# Reshaping a nanobody against an Acetobacteraceae cupin

The target is a cupin from Acetobacteraceae; the sequence shown may be one domain of it.

Target sequence: MTSKTTATHHTVIDRAELRVTEWRLEPAAATGHHRHDFDYLVVPLTTGVLRAVAANGTTETPLTPGKPYFRKAGVEHDVINAGAAPLAFLEIELKDRPG

Starting nanobody (VHH), the first reference: DVQLVESGGGVVQPGGSLRLSCVASGYSVSNGIHGWYRQAPGKEREKVAHIYFEDQLDYADSAKGRFTISRDESKNTVYLQMNSLRPEDTAAYYCRAFVLRTLRYYWGQGTLVTVSS

Predicted complex (target, then binder):
Amino acid sequence: MTSKTTATHHTVIDRAELRVTEWRLEPAAATGHHRHDFDYLVVPLTTGVLRAVAANGTTETPLTPGKPYFRKAGVEHDVINAGAAPLAFLEIELKDRPG
Amino acid sequence: DVQLVESGGGVVQPGGSLRLSCVASGYSVSNGIHGWYRQAPGKEREKVAHIYFEDQLDYADSAKGRFTISRDESKNTVYLQMNSLRPEDTAAYYCRAFVLRTLRYYWGQGTLVTVSS
């Protein structure tokens, strides 16, 4: 069930070397299918679980404040809040050029 | 404030080894992404190695199998172990960090590596 389930987001910082986006997802909300053009970091702001649905399968990643993680460019998926509580994180896209 | 200080460069014969150190201050290396870059005379600065969260590593093709990036949280230091050095590795080597607390990149001042007989 994905009705009224679109994640919200806004750009916090956008520079030549990086872009920071704050994401907020209500339970079952989803980002929509997308492909990452840059390597990126996820910095959890809340505790929760993200479910990534891709052509090659589904994975779940726990979000824990204080435990950021890194993913390479080329990941293509739809990302869903698999938990029962609202969640939020920062997405930090690392553009290829040194600043 | 955030600072990165490289050391360990020097003159070494082909086939030799060096370990570069990058001592960080103003943040914990566990809360940053780190890399080593190098710049030879007349060339653009190029990536050598990166270390990310969860100890994910990335190496330039020229470094694979010869260089190892690592970090030591207890000394707040990032290392580049360089083995089987070649004259083509002669360059200034720079430590780079992306620091989560500041959302900024930082560079060290560099350390010179000369590989010659």

Every structure here is modelled, and whether a change helps or hurts binding was computed, never checked by experiment, so whether any design really binds is unknown. Numbering runs sequentially along each chain.

## 1. Ile33→Gln

This variant changes one residue in CDR1 of the binder, Ile33→Gln, and is predicted to bind much more tightly than the starting design. In the starting model, Ile33 packs against target Leu41. Gln33 instead lies against target Phe70, and binder Glu54 gains contact with target Tyr69. Some contacts disappear: Gln56 no longer packs on Phe70, Phe98 leaves Ile92, and Tyr105 leaves Glu17. A polar side chain may simply suit this spot better than a greasy one, though the contacts alone do not account for so large a gain. Gln33 is carried forward into the new reference.

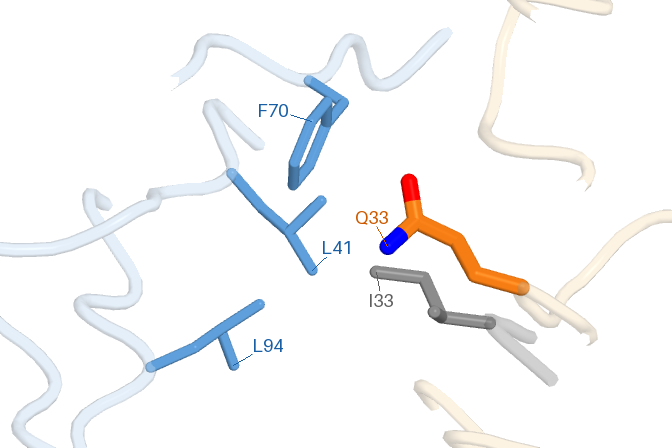
Binder Ile33→Gln, with the old side chain in gray, the new one in orange and target Leu41, Phe70 and Leu94 in blue. Here and below, any dashes link polar atoms that lie close in one sampled model; only those that persist from model to model count as bonds in the text.

## 2. Tyr52→Asp + Phe98→Leu

Here a CDR2 substitution, Tyr52→Asp, is joined to one in CDR3, Phe98→Leu. The pair ranks far worse than the reference, which stays as it was. In the reference, Tyr52 packs on target Phe70, while Phe98 sits among target Leu18, Leu41 and Leu94. The variant has no reliable modelled placement, so its new contacts cannot be read. Both substitutions remove an aromatic ring, and Asp adds a charge, which may be costly against greasy target residues. The pair does not show which change matters more.

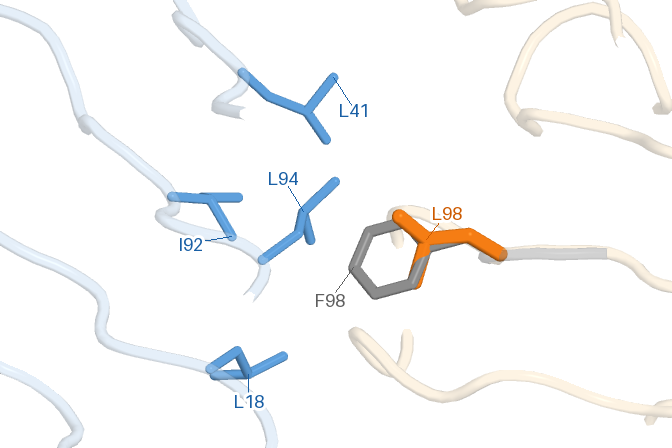
Binder Phe98→Leu, laid onto the earlier design's pose, with target Leu18, Leu41, Ile92 and Leu94.

## 3. Phe98→His + Leu103→Phe

Both substitutions in this variant fall in CDR3: Phe98→His and Leu103→Phe. Computed binding goes down sharply, and neither is kept. Phe98 fills a greasy patch of target Leu18, Leu41 and Leu94, whereas Leu103 contributes a hydrogen bond from its backbone to target Arg15. The model gives no dependable position for the variant. His is more polar than Phe, so it is plausibly a poor match for that patch, but the bulkier Phe103 could also be to blame.

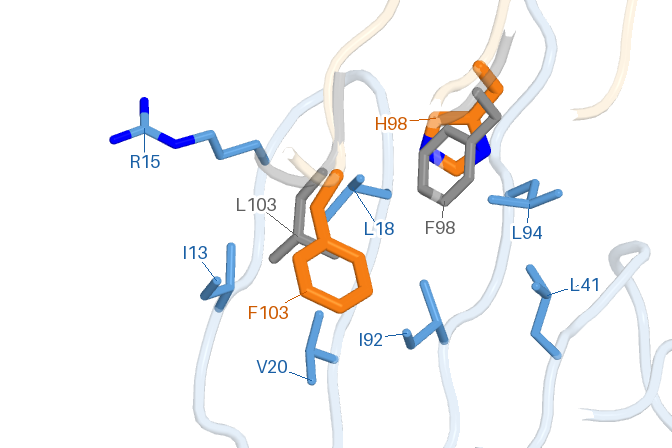
Binder Leu103→Phe and Phe98→His, with target Ile13, Arg15, Leu18, Val20, Leu41, Ile92 and Leu94.

## 4. Phe98→Val

With Phe98→Val as its only substitution, this variant tests the CDR3 position by itself. The modelled interface deteriorates badly, and the reference keeps Phe98. That Phe touches target Leu18, Leu41 and Leu94; for Val98 no trustworthy arrangement emerges. Val is greasy too, so water-avoiding character alone seems insufficient here. The likely shortfall is size, aromaticity or both.

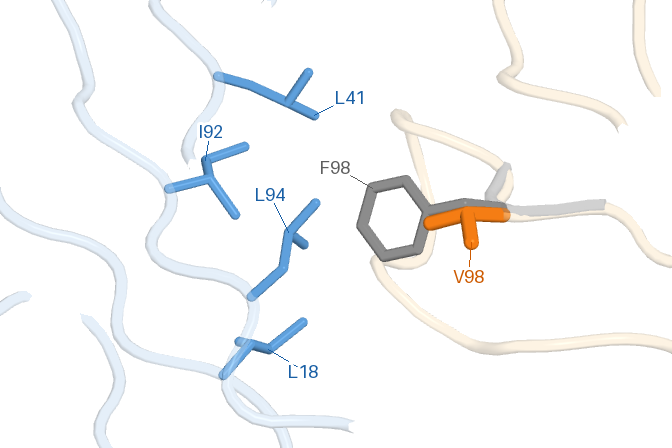
Binder Phe98→Val, laid onto the earlier design's pose, with target Leu18, Leu41, Ile92 and Leu94.

## 5. Tyr52→Asp + Tyr105→Ser

Tyr52→Asp in CDR2 is now paired with Tyr105→Ser in CDR3. The variant is predicted to bind much more weakly, so the reference is unchanged. Before the substitutions, Tyr52 packs on target Phe70 and Tyr105 packs on target Asp96. Afterward, the model is too uncertain to assign contacts. Each substitution trades a large aromatic side chain for a small one, so lost contact surface is a reasonable suspicion, with the blame still shared.

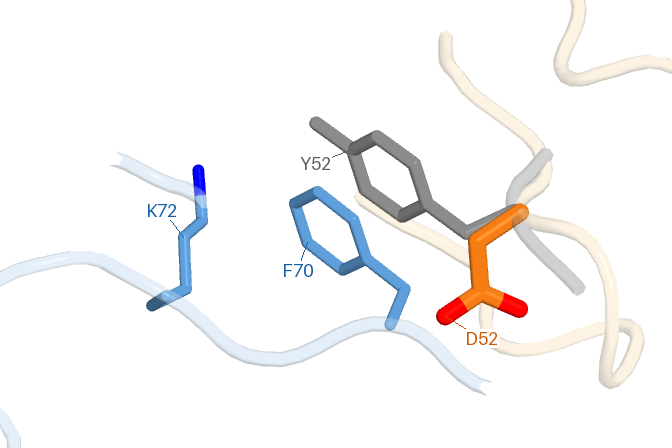
Binder Tyr52→Asp, laid onto the earlier design's pose, with target Phe70 and Lys72.

## 6. Glu54→Gln

This CDR2 variant, Glu54→Gln, removes a negative charge while nearly preserving the side chain's size. Predicted binding is essentially unchanged, and the reference retains Glu54. Glu54 forms a salt bridge with target Arg71 and packs on target Tyr69. Gln54 gives those up, and its side chain hydrogen-bonds to the backbone of target Lys67 and Pro68 instead; neighboring Phe53 also loses Tyr69. The new hydrogen bonds may roughly offset the lost charge pairing.

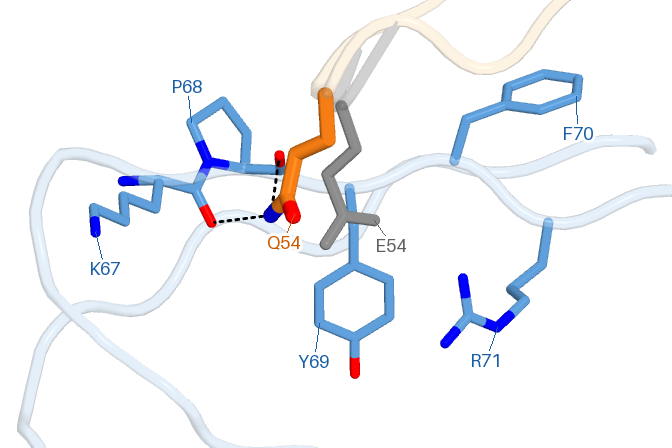
Binder Glu54→Gln, with target Lys67, Pro68, Tyr69, Phe70 and Arg71.

## 7. Arg96→Phe + Leu103→Ile

Two CDR3 substitutions come together here, Arg96→Phe and Leu103→Ile, and the variant ranks worse than the reference, which is kept. Binder Arg96 makes a salt bridge with target Asp96; Phe96 finds no lasting partner. Ile103 keeps the backbone hydrogen bond to target Arg15 and adds packing on Ile13 and Leu18. Elsewhere, Phe98 gains Ile92, Tyr105 exchanges Asp96 for Glu17, and Tyr37 in the framework loses Pro98. The missing charge pair is a plausible cause, but the pairing leaves Ile103's share unknown.

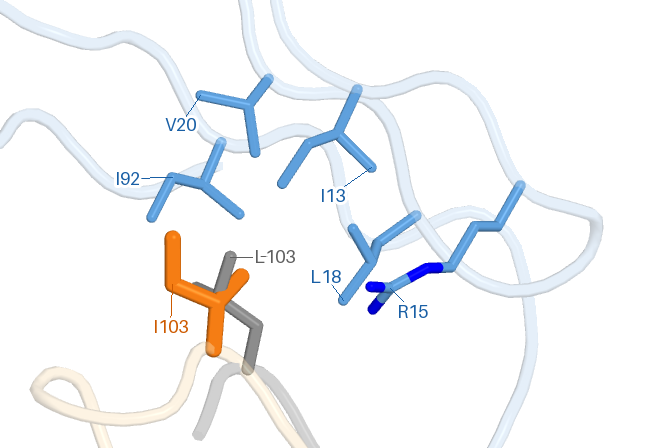
Binder Leu103→Ile, with target Ile13, Arg15, Leu18, Val20 and Ile92.

## 8. Tyr52→Asp + Thr102→Ser

This variant combines Tyr52→Asp in CDR2 with Thr102→Ser in CDR3. Computed binding drops by a large margin, and the reference carries on unaltered. Tyr52 packs on target Phe70, while Thr102 makes only marginal contact with target Arg15. No confident contacts can be assigned to either replacement. Thr to Ser is a small change, so the loss of the aromatic ring at position 52 is the likelier problem, though Asp52 has not been tried alone.

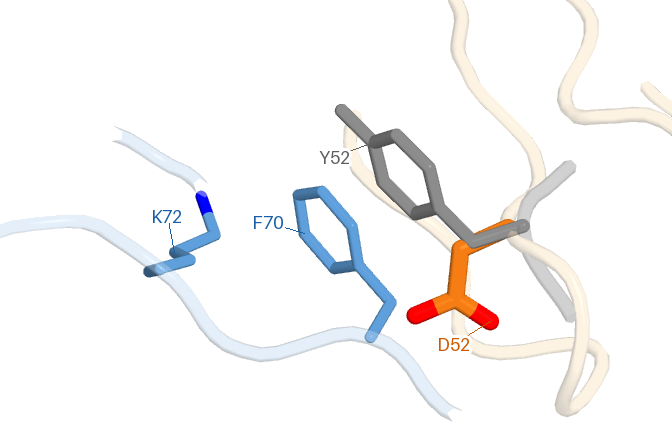
Binder Tyr52→Asp, with target Phe70 and Lys72.

## 9. Gln33→Val

The CDR1 position returns with Gln33→Val, which puts a greasy side chain back where the starting design had one. The variant is predicted to bind more weakly, so Gln33 remains. Val33 moves from target Phe70 to Leu41, the residue Ile33 touched originally. Gln56 gains Phe70, Phe98 gains Ile92 and Leu103 gains Ile13, but Tyr37 loses Pro98, Glu54 loses Tyr69, and Asp58 loses its salt bridge with target Lys72. Together with the Ile33 comparison, this suggests that a polar side chain is preferred here.

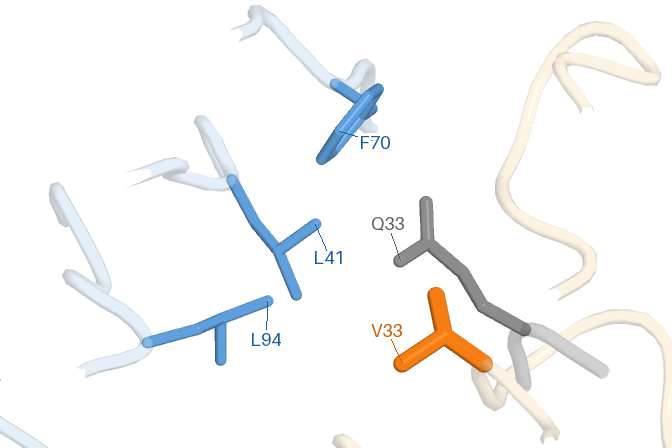
Binder Gln33→Val, with target Leu41, Phe70 and Leu94.

## 10. Gln56→Glu + Leu103→Lys

Gln56→Glu in CDR2 and Leu103→Lys in CDR3 each introduce a charge. The variant ranks far worse, and neither substitution enters the reference. Gln56 uses its side chain to hydrogen-bond to the backbone of target Phe70, and Leu103 makes its backbone hydrogen bond to target Arg15. The modelled pose of the variant is too unsure to show what replaces them. Lys103 would bring a positive charge near positively charged Arg15, a possible source of repulsion, but Glu56 may contribute as well.

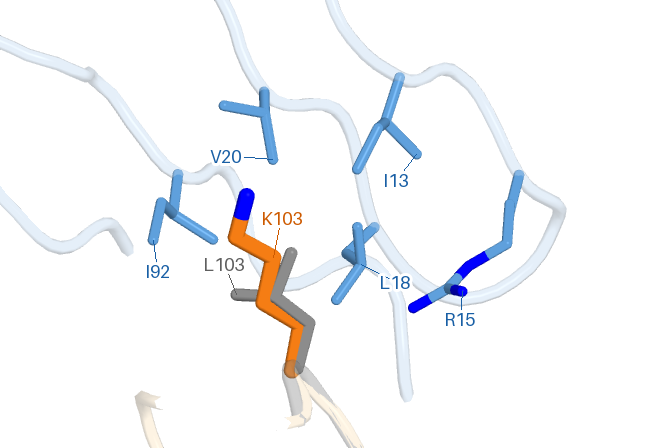
Binder Leu103→Lys, laid onto the earlier design's pose, with target Ile13, Arg15, Leu18, Val20 and Ile92.

## 11. Leu103→Val

Leu103→Val trims the CDR3 side chain slightly. Even so, the modelled interface deteriorates, and Leu103 stays in the reference. The backbone hydrogen bond to target Arg15 survives, and Val103 even gains packing on target Leu18. These contacts do not explain the decline; read alone, they would suggest a modest benefit.

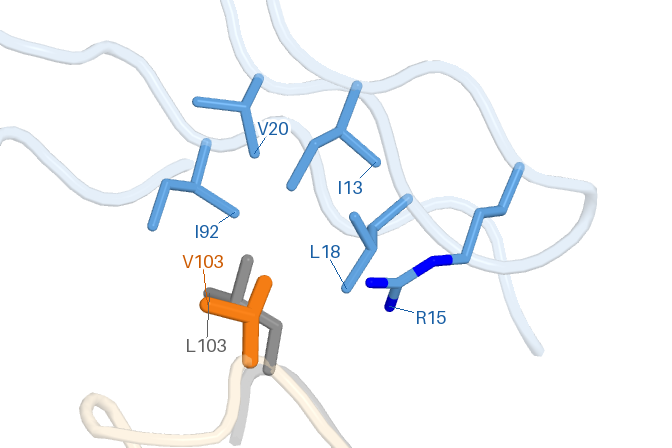
Binder Leu103→Val, with target Ile13, Arg15, Leu18, Val20 and Ile92.

## 12. Leu100→Phe + Leu103→Tyr

Two CDR3 leucines become aromatic in this variant, Leu100→Phe and Leu103→Tyr. It is predicted to bind much more weakly than the reference, which does not change. Leu100 packs on target Val43 and Pro68, and Leu103 supplies the backbone hydrogen bond to target Arg15. The replacements have no dependable modelled contacts. Both are bulkier than Leu, so crowding is a fair guess, without any way to divide the effect between them.

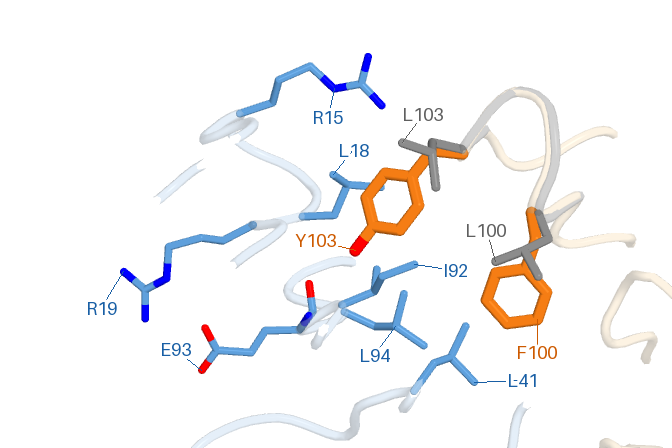
Binder Leu103→Tyr and Leu100→Phe, laid onto the earlier design's pose, with target Arg15, Leu18, Arg19, Leu41, Ile92, Glu93 and Leu94.

## 13. Glu54→Gln + Tyr105→Phe

Glu54→Gln in CDR2 reappears, this time with Tyr105→Phe in CDR3. Predicted binding is improved, and both substitutions pass into the new reference. Gln54 exchanges the Arg71 salt bridge and Tyr69 packing for a side-chain hydrogen bond to the backbone of target Pro68. Phe105 keeps Tyr105's contact with target Asp96 and adds Glu17 and Leu94. Gln56 now packs on Phe70 and hydrogen-bonds to Arg71, and binder Arg96 reaches Pro98; Gln33 loses Phe70 and Phe53 loses Tyr69. Since Gln54 alone was about neutral, the less polar Phe105 probably matters, but the two may depend on each other.

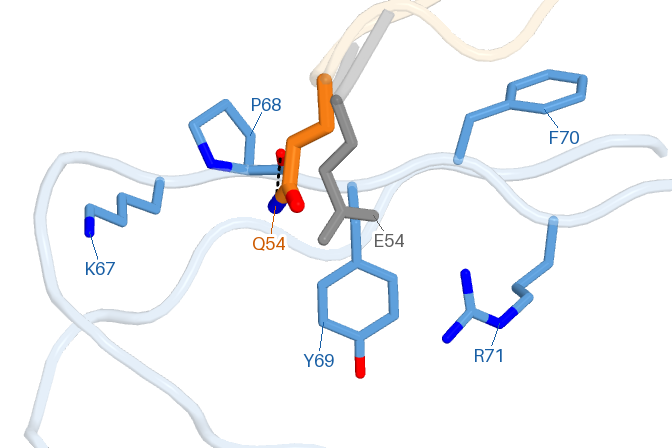
Binder Glu54→Gln, with target Lys67, Pro68, Tyr69, Phe70 and Arg71.

## 14. Asp58→Tyr + Phe105→Leu

Asp58→Tyr in CDR2 and Phe105→Leu in CDR3 are made together. Computed binding falls steeply, leaving the reference in place. Asp58 had a salt bridge with target Lys72; Tyr58 makes no stable contact. Leu105 keeps target Glu17 and picks up Leu18, but gives up Leu94 and Asp96. Phe98 gains Ile92, while Tyr37 and Arg96 both lose Pro98, and Gln56 loses its hydrogen bond to Arg71. Losing the opposite-charge pair at position 58 could well hurt, as could losing the ring at 105.

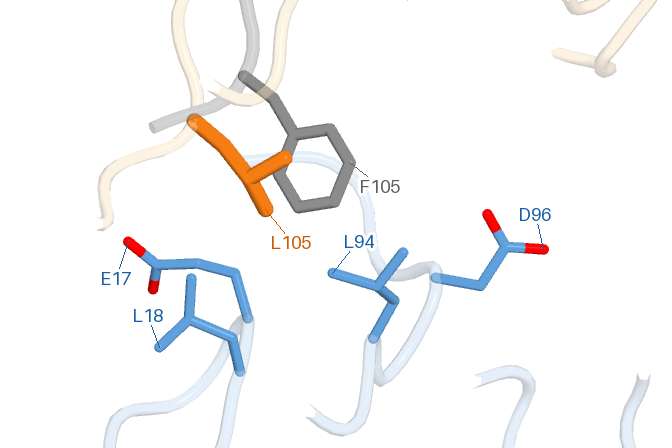
Binder Phe105→Leu, with target Glu17, Leu18, Leu94 and Asp96.

## 15. Tyr52→Phe

Tyr52→Phe keeps the aromatic ring in CDR2 and removes only its hydroxyl group. The variant ranks worse than the reference, so Tyr52 is retained. Both side chains pack on target Phe70, and no other contact is seen to change. The hydroxyl may therefore be useful, but the modelled contacts do not show how.

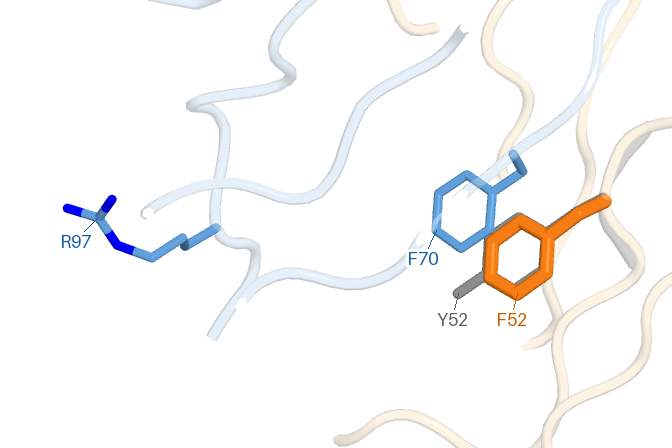
Binder Tyr52→Phe, with target Phe70 and Arg97.

## 16. Tyr52→Arg + Phe98→Asn

This variant joins Tyr52→Arg in CDR2 to Phe98→Asn in CDR3. Its predicted binding is greatly reduced, and the reference is left alone. Tyr52 rests on target Phe70, and Phe98 on target Leu18, Leu41 and Leu94; nothing reliable can be said about where their replacements go. Both aromatic rings give way to strongly polar groups, probably an awkward match for greasy surroundings, though the separate effects remain unknown.

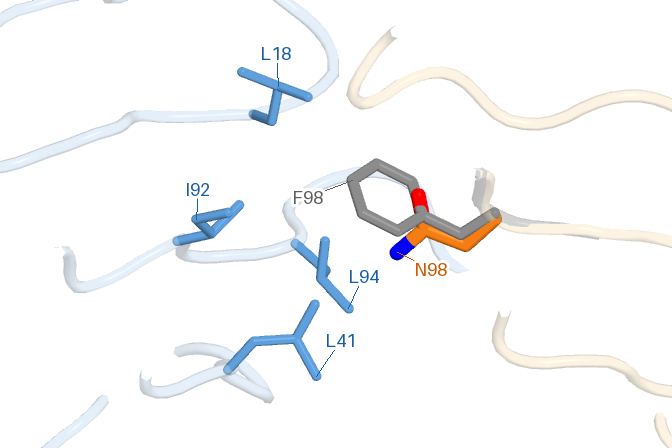
Binder Phe98→Asn, laid onto the earlier design's pose, with target Leu18, Leu41, Ile92 and Leu94.

## 17. Arg96→Asn

Arg96→Asn replaces a long, positively charged CDR3 side chain with a shorter, neutral one. The variant is predicted to bind more weakly, and Arg96 stays. Arg96 forms a salt bridge with target Asp96 and packs on target Pro98; Asn96 holds on to neither. Tyr37 also loses Pro98, and Gln56 loses both its packing on Phe70 and its hydrogen bond to Arg71. The lost attraction between opposite charges is a likely reason.

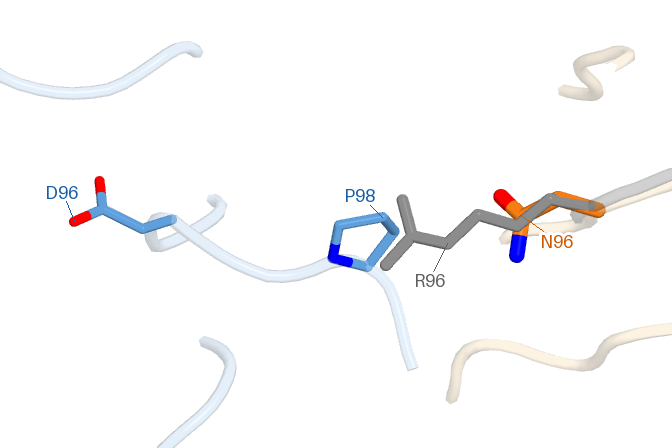
Binder Arg96→Asn, with target Asp96 and Pro98.

## 18. Phe53→Leu

Phe53→Leu swaps an aromatic side chain in CDR2 for a smaller greasy one. The modelled interface is worse for it, and the reference keeps Phe53. Leu53 still packs on target Leu41 and Pro68, and even adds Tyr69, while Gln33 regains Phe70. However, Gln54 loses its hydrogen bond to the backbone of Pro68, and Gln56 loses its packing on Phe70 and its bond to Arg71. Phe53 may therefore help indirectly, by supporting its neighbors' contacts.

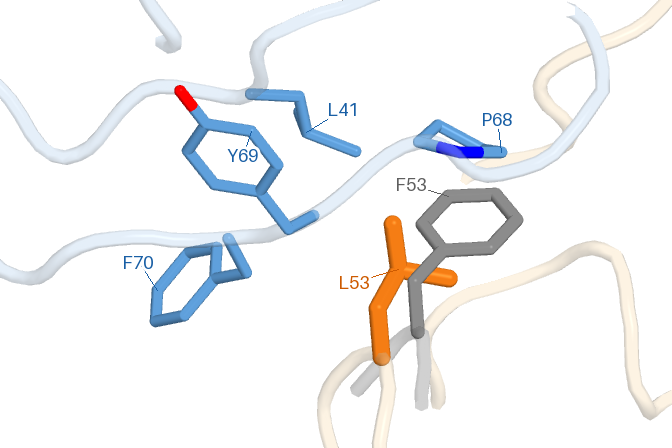
Binder Phe53→Leu, with target Leu41, Pro68, Tyr69 and Phe70.

## The best design and what this target wants

The best-ranked design is the variant carrying Ile33→Gln, Glu54→Gln and Tyr105→Phe, predicted to bind far more tightly than the starting nanobody.

Final sequence: DVQLVESGGGVVQPGGSLRLSCVASGYSVSNGQHGWYRQAPGKEREKVAHIYFQDQLDYADSAKGRFTISRDESKNTVYLQMNSLRPEDTAAYYCRAFVLRTLRFYWGQGTLVTVSS

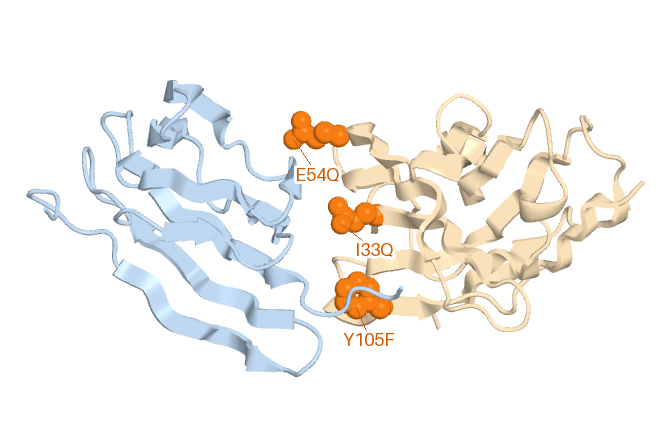
The whole final complex, with the target in pale blue, the binder in pale orange and the side chains that differ from the start as orange spheres.

The predictions favor aromatic side chains at several binder positions. Phe98 faces target Leu18, Leu41 and Leu94, and even greasy Val is a poor substitute. Tyr52 sits on target Phe70: Phe alone is predicted to be weaker, while Asp and Arg fare far worse, though only in pairs. Phe53 is favored over Leu. Phe105 looks promising beside target Glu17, Leu94 and Asp96, but it arrived with Gln54, and Leu105 was tested only alongside Tyr58.

Polar and charged groups have their own places. Gln33 ranks above both Ile and Val. Arg96 suits target Asp96, and losing its charge is predicted to cost binding. Asp58 pairs with target Lys72 and seems worth keeping, although its replacement was never isolated. Gln56 bonds to the backbone of Phe70 and to Arg71; the evidence against Glu there is equally entangled. Position 54 is more tolerant, with Glu and Gln about equal when exchanged alone.

Leu100 and Leu103 are best left as they are. Val103 alone is predicted to be weaker for reasons the contacts do not reveal, and the larger or charged replacements at 103 fail only in combinations. Overall, the predictions advise against shrinking Phe98, stripping the ring from position 52, or giving up the charge on Arg96.